Mutating an antibody Fv against an RNA-binding S4 domain protein

The target was an RNA-binding S4 domain-containing protein from Acuticoccus.

Target sequence: MADDATGQRLDKWLCYARFAKTRTVAQALVEGGKVRVNRVKITQPSRTVRTDDVLTIRLPRDVRVVRVIGFSDRRVSPAETAALYVILSDDG

Starting Fv sequence: VH: QVQLVQSGAEVKKPGSSVKVSCKASGGSINDLATSWVRQAPGQGLEWMGGIIAGFGIINYAQKFQGRVTITADESSAYMELSSLRSEDTAVYYCATFLIGSGELGLVYWGQGTLVTVSS VL: DIQMTQSPSTLSASVGDRVTITCRASQNIFKVLAWYQQKPGKAPNLLIYKASKLYTGVPSRFSGSGSGTEFTLTISSLQPDDLATYYCQQSYSLYTFGQGTKVEVK

Predicted starting complex, target first:
């Protein structure tokens, strides 16, 4: 797992947490204004995400509000995403 | 530095309701994840529910679902507990952390509000 | 709701002893666990977050470990100031406190 203190680039995190299939798609989400970090719209894919950041992610079929709890050095399986974030918008 | 100040102690009759306030200073309530935690005399800590006001997200512990209502305005969070019973006699705390701080624990605690339900 | 079970409920130890408190979760909470210290008449204070990270100003004799379902708080050398009740708390899915562990001096 990546170091919690340092965080991770937003585009990497989105890709590795499976909100985008590739880094390029993740970069497009960010540059297209589809992602907010702690309520602030972020258009720089290189913006560092840290533990306890709350992301709002606008997907084609869905809007997800998630709390970051971890980082990976690779794109994880669907089951492994539970180690990276907690969904706030669906489970309340 | 966030500081939390709660409303004063209350004495209530069974069947009534109580509303406890928690005023935040040194930060905006919208930047906080705020929880309500109670402690009956001689007992442990019990999470009741919480609000992430900046996201409009409110959650309740299953035990209190239906009796507790948590709200917030710009400066304060509120917890209202209805249909009070003697077992609800406790100190009620608000406790928060700053969203995005990298800390997943409740860092700032109010002074507590004693609610006594006399039967 | 995720249940948190602490053991022991009460612990008697001498000054200088190594003290260990265990907390078990009813399901995987990864490392989303905090430890609190509470002294009589006061609100709890955060000691440890993310299972093992020491909060600012907490003495280095406190440490935490574990992940998944089993977690430990250790006091390497008990001091008189450490007489308190200790709580674990998960925040992976909502919040749940353990029932507490009261540490007393022999």
């Amino acid at each position: 797992m990546a170091d919690d203190a340092t965080g991770q680039r937003l585009d990497k995190w989105l890709c590795y947490a499976r909100f985008a299939k590739t880094r390029t798609v993740a970069q497009a989400l960010v540059e297209g204004g589809k992602v907010r970090v702690n309520r602030v719209k972020i258009t720089q894919p290189s913006r560092t995400v840290r533990t306890d950041d709350v992301l709002t992610i606008r997907l084609p079929r869905d809007v997800r509000v998630v709390r970051v709890i971890g980082f990976s050095d690779r794109r994880v399986s669907p089951a492994e995403t539970a180690a990276l974030y907690v969904i706030l918008s669906d489970d309340g | 530095q966030v500081q939390l100040v709660q409303s004063g102690a209350e004495v209530k009759k069974p069947g009534s309701s109580v509303k406890v306030s928690c005023k935040a200073s040194g930060g905006s309530i919208n930047d906080l994840a705020t929880s309500w935690v109670r402690q009956a005399p001689g007992q442990g800590l019990e999470w009741m529910g919480g609000i992430i006001a900046g996201f409009g997200i409110i959650n309740y512990a299953q035990k209190f679902q239906g009796r507790v209502t948590i709200t917030a305005d710009e400066s304060s969070a509120y917890m209202e507990l209805s249909s009070l019973r003697s077992e609800d006699t406790a100190v009620y705390y608000c406790a928060t952390f700053l969203i995005g701080s990298g800390e997943l624990g409740l860092v700032y605690w109010g002074q507590g509000t004693l609610v006594t339900v006399s039967s | 709701d995720i249940q948190m079970t602490q053991s022991p409920s009460t612990l008697s130890a001498s000054v200088g002893d190594r003290v260990t408190i265990t907390c078990r979760a009813s399901q995987n909470i990864f490392k989303v666990l905090a430890w609190y210290q509470q002294k009589p008449g006061k609100a709890p204070n955060l000691l440890i977050y993310k299972a093992s990270k020491l909060y600012t100003g907490v003495p280095s004799r406190f440490s935490g470990s574990g992940s998944g379902t089993e977690f430990t708080l250790t006091i390497s050398s008990l001091q008189p100031d450490d007489l308190a009740t200790y709580y674990c708390q998960q925040s992976y899915s909502l919040y749940t406190f353990g029932q507490g562990t009261k540490v007393e001096v022999k």

All structures and effects on binding described here were estimates from structure prediction, and none was measured.

The first variant combined L to M at position H:104 with K to R at position L:53 (H: and L: mark the binder's heavy and light chains, each numbered sequentially; target residues have no prefix). H:L104, in CDR-H3, lay against T51 and D52, while L:K53, in CDR-L2, only grazed D4. The calculation favored the pair, which became the running best. H:M104 packed against D52 and I69, and L:R53 still only grazed D4. Flexible methionine may have reached the hydrophobic I69 more easily than leucine, but neither mutation was tested alone.

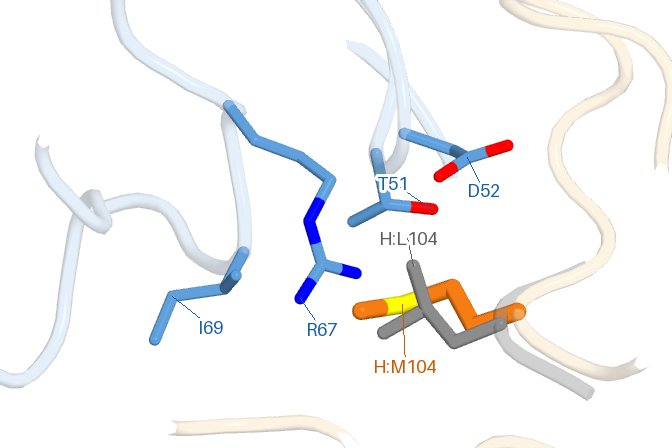
L to M at position H:104 near T51, D52, R67 and I69, with the old side chain gray, the new one orange and target residues blue. The close-ups each come from a single predicted structure, whose polar contacts are dashed; the text goes by what most predictions agree on, which may be fewer bonds.

The next variant paired N to H at position H:30 with I to M at position H:57. H:N30, in CDR-H1, made a backbone hydrogen bond to R39, and H:I57, in CDR-H2, rested on V65 and L88. This combination was inferior by the score and was dropped. H:H30 hardly reached R39, whereas H:M57 kept both neighbors and added S89. The lost hydrogen bond was a plausible cause, although a poorer methionine fit could also have contributed.

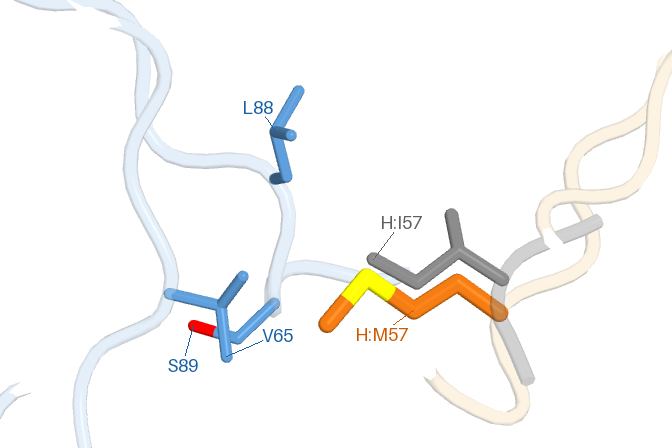
I to M at position H:57, with V65, L88 and S89.

F to R at position H:55 came together with G to D at position H:102. The ring of H:F55, in CDR-H2, sat among N38, R39, V54 and V65, and H:G102, in CDR-H3, brushed T51 and D52. The calculation strongly disfavored this variant. No reliable binding pose emerged. Each mutation would have put like charges together, arginine near R39 and aspartate near D52, so either or both could have been responsible.

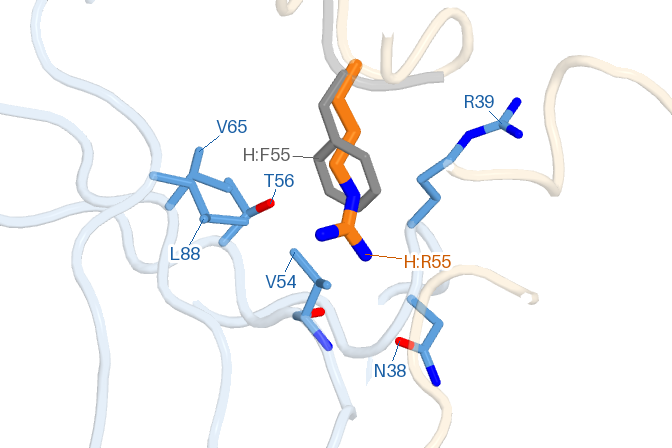
F to R at position H:55, laid onto the earlier design's pose, with N38, R39, V54, T56, V65 and L88.

Y to D at position L:92 altered CDR-L3, where the tyrosine packed against I69 and V86 and hydrogen-bonded to the backbone of A82. By the score, the result was far inferior, and the binder could not be placed with confidence. Aspartate was probably too short to reach A82, and a charged group with so little nonpolar surface would have been a poor cover for two hydrophobic side chains.

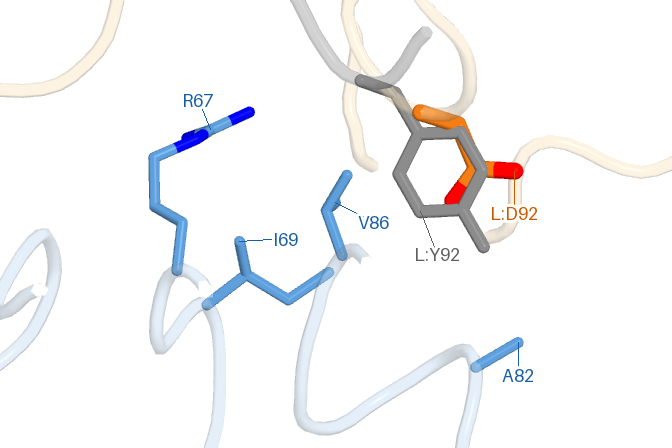
Y to D at position L:92, with R67, I69, A82 and V86.

V to I at position H:107 changed a CDR-H3 residue that had no consistent contact with the target. The calculation had no real preference, so valine stayed. Isoleucine also made no lasting contact, and its extra carbon apparently had nothing to offer the interface.

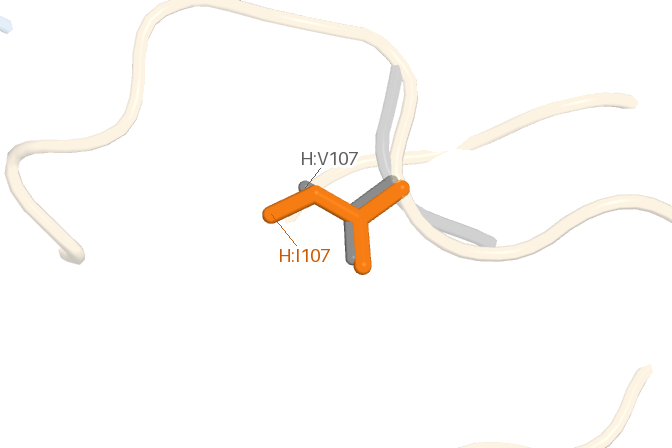
V to I at position H:107, with no target residue close enough to be drawn.

R to Y at position L:53 replaced the arginine that lightly touched D4. This variant was about level with the running best by the score and was not kept. Tyrosine lost even that faint contact. The positive charge thus seemed to matter little here, which suggested, without proving, that H:M104 had supplied the earlier gain.

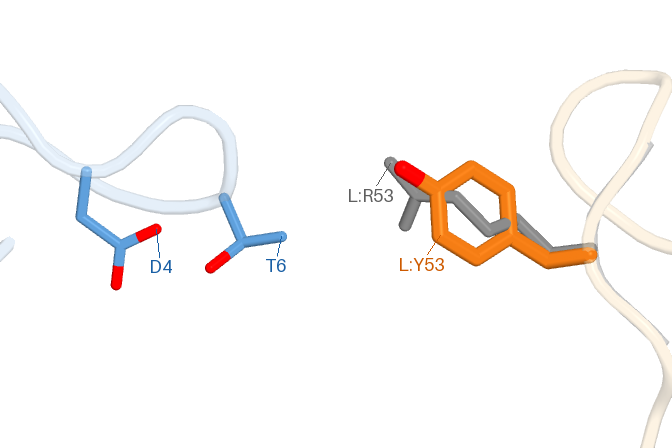
R to Y at position L:53, with D4 and T6.

I to L at position H:52 exchanged isomers in CDR-H2, at a residue that only skimmed L88. Leucine was superior by the score and entered the running best. It too only skimmed L88, so the contacts did not explain the gain. Moving the side-chain branch may have subtly adjusted the loop carrying H:F55 and H:I57.

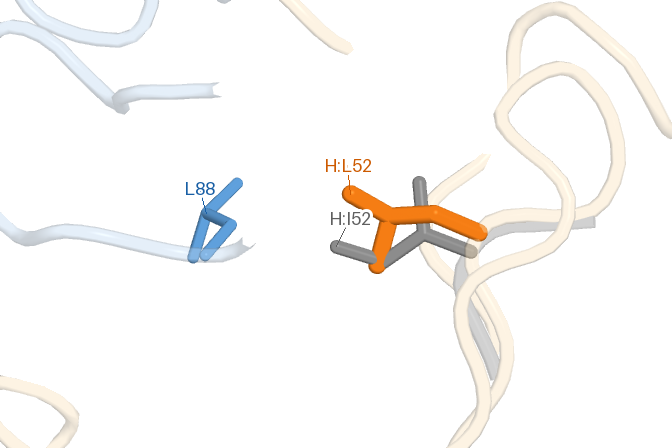
I to L at position H:52, with L88.

Y to R at position L:92 returned to the tyrosine that covered I69 and V86 and bonded to the A82 backbone. The calculation disfavored arginine, and tyrosine remained. L:R92 preserved the packing and the hydrogen bond, and also lay against A82. Its length probably let it do what aspartate could not, yet both results suggested that a neutral aromatic ring suited this hydrophobic patch better than a charged side chain.

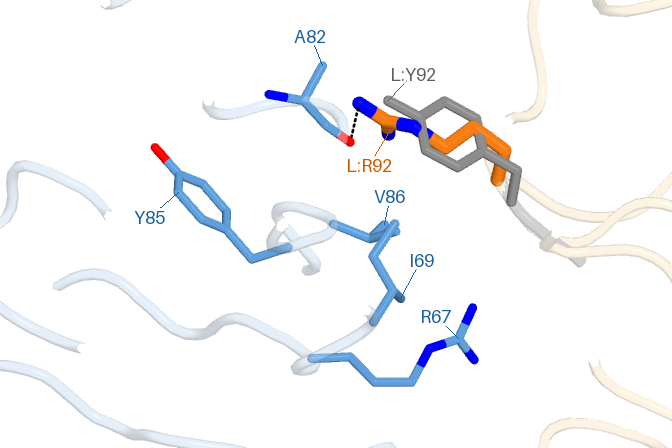
Y to R at position L:92, with R67, I69, A82, Y85 and V86.

T to I at position L:56 concerned a CDR-L2 residue with no stable target partner. The variant was neither superior nor inferior by the score, and it was set aside. Isoleucine found no partner either, so the added hydrophobic surface presumably went unused.

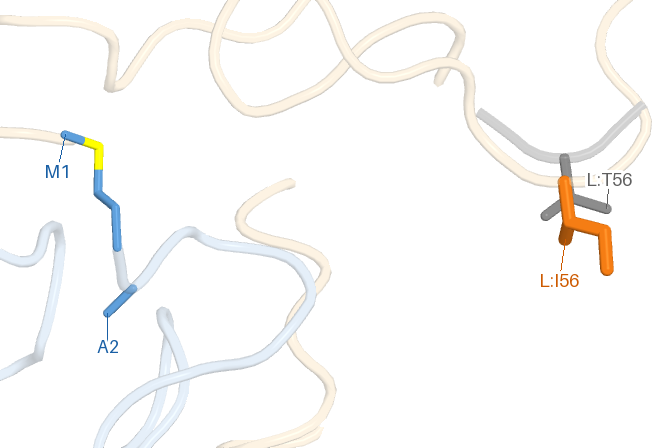
T to I at position L:56, with M1 and A2.

F to I at position H:55 replaced the ring that, in the running best, packed against R39, V54 and V65. This mutation was heavily disfavored by the calculation. Isoleucine touched the same residues, so the identity of the neighbors did not account for the loss. A broad, flat ring probably filled the site better and could lie against the guanidinium group of R39. Together with the arginine variant, this suggested a need for aromatic shape as well as hydrophobicity.

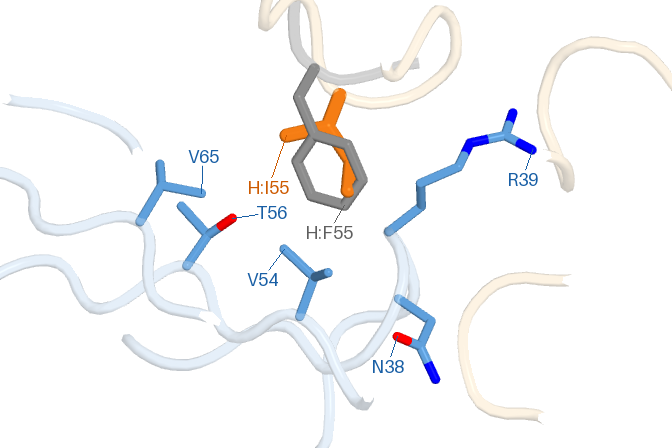
F to I at position H:55, with N38, R39, V54, T56 and V65.

S to G at position L:91 removed the side chain of a CDR-L3 residue that made a backbone hydrogen bond to R67. The calculation rated the two about equally, and serine was retained. Glycine kept the bond, as expected for a main-chain interaction. Backbone hydrogen bonds to D52 also appeared from H:G100, H:S101 and H:G102, but brought no net advantage.

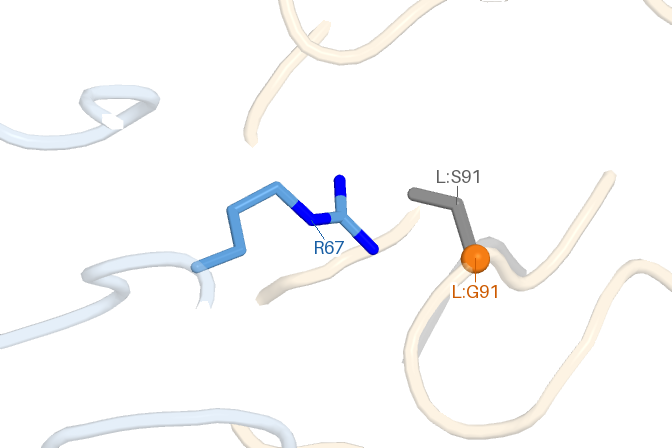
S to G at position L:91, with R67.

G to S at position H:102 added a small side chain where glycine made only glancing contact with T51 and D52. Serine proved far inferior by the score. The binding pose shifted, and H:S102 just brushed D52. Glycine may have allowed a backbone turn or a close approach that a side chain obstructed, which would also fit the earlier variant with aspartate here. Even a residue with little direct contact could therefore matter greatly.

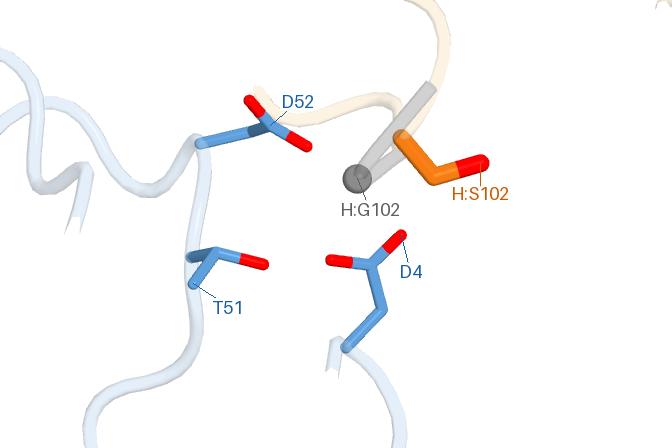
G to S at position H:102, with D4, T51 and D52.

Y to F at position L:49 took the hydroxyl from a framework residue that did not regularly touch the target. By the score it made little difference, and the running best stood. Phenylalanine likewise stayed out of contact, suggesting that the hydroxyl had no important role in the modelled complex.

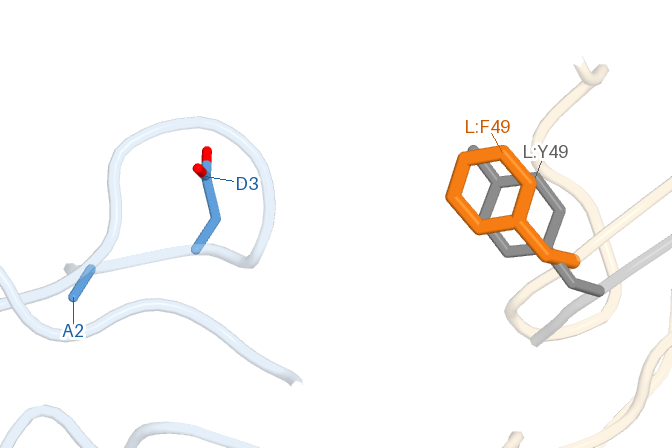
Y to F at position L:49, with A2 and D3.

F to K at position H:97 changed a CDR-H3 residue that had packed against D52 in the starting design but no longer did so consistently. Lysine was favored by the calculation, and this variant became the running best. H:K97 formed a salt bridge with D52. In addition, H:S101 and H:G102 gained backbone hydrogen bonds to D52, and L:K50 gained a hydrogen bond to the I69 backbone. Similar loop bonds had not improved the L:G91 variant, so giving the carboxylate a positive partner was the likelier source of the gain.

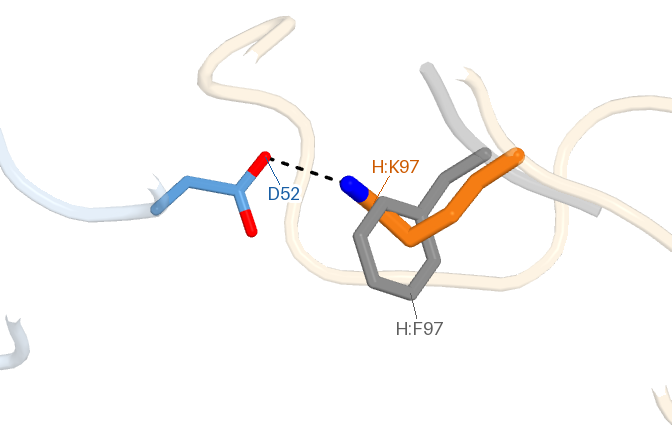
F to K at position H:97, with D52.

I to V at position H:99 shortened a CDR-H3 side chain that nestled against N38 and V54. Although only one carbon was removed, the variant was far inferior by the score. The prediction no longer gave a dependable pose. Isoleucine's full reach may have been needed to seat the loop against V54, the same residue that H:F55 covered.

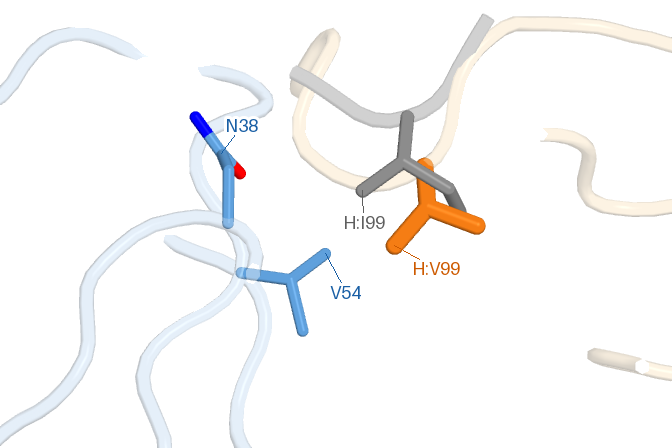
I to V at position H:99, laid onto the earlier design's pose, with N38 and V54.

L to G at position L:94 removed a CDR-L3 side chain that was in marginal contact with D91. The calculation was essentially indifferent, and leucine was kept. Glycine lost the contact, but a leucine brushing a charged residue had probably contributed little.

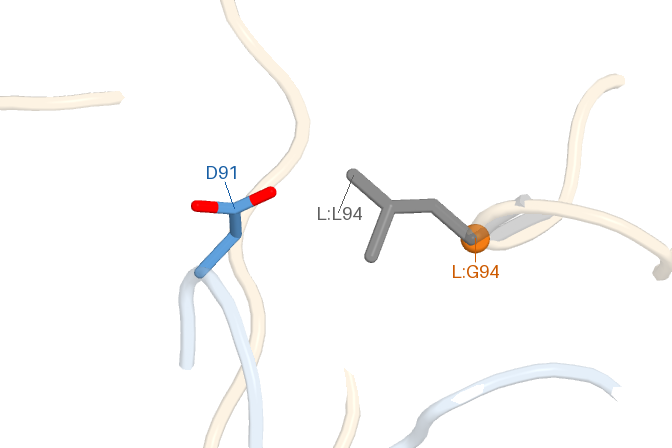
L to G at position L:94, with D91.

The overall best design carried L to M at position H:104, K to R at position L:53, I to L at position H:52 and F to K at position H:97. It was far superior to the starting design by the score, and its interface was predicted with confidence. That interface also included salt bridges from H:D31 to R39 and from L:K50 and L:R53 to D4.

Final Fv sequence: VH: QVQLVQSGAEVKKPGSSVKVSCKASGGSINDLATSWVRQAPGQGLEWMGGILAGFGIINYAQKFQGRVTITADESSAYMELSSLRSEDTAVYYCATKLIGSGEMGLVYWGQGTLVTVSS VL: DIQMTQSPSTLSASVGDRVTITCRASQNIFKVLAWYQQKPGKAPNLLIYKASRLYTGVPSRFSGSGSGTEFTLTISSLQPDDLATYYCQQSYSLYTFGQGTKVEVK

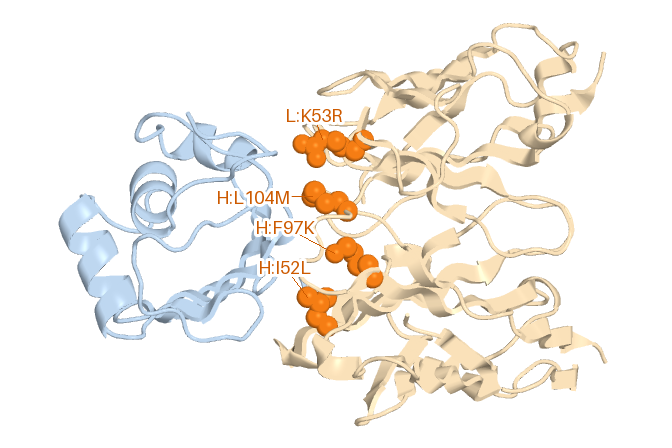
The whole final complex, with the target pale blue, the binder pale orange and the side chains that differ from the start as orange spheres.

Overall, the predictions favored closely fitted nonpolar side chains on the target's hydrophobic patches. Around V54 and V65, that meant aromatic phenylalanine at H:55 and isoleucine at H:99, with H:I57 extending the cover to L88. At I69 and V86, it meant tyrosine at L:92, which also bonded to the A82 backbone. L:V32 and L:F30 packed nearby, on I69 and on A82 and A83 respectively, but were never varied.

At the acidic D52, the calculation favored lysine at H:97 and glycine at H:102, with methionine at H:104 alongside. Leucine was preferred at H:52 for unclear reasons, and H:N30 and L:S91 supplied backbone hydrogen bonds to R39 and R67. The mutations to avoid, by these predictions, were those that shrank H:55 or H:99, put charge on the hydrophobic patches, or added a side chain at H:102. The substitutions tried alone at H:107, L:49, L:53, L:56, L:91 and L:94 made little predicted difference.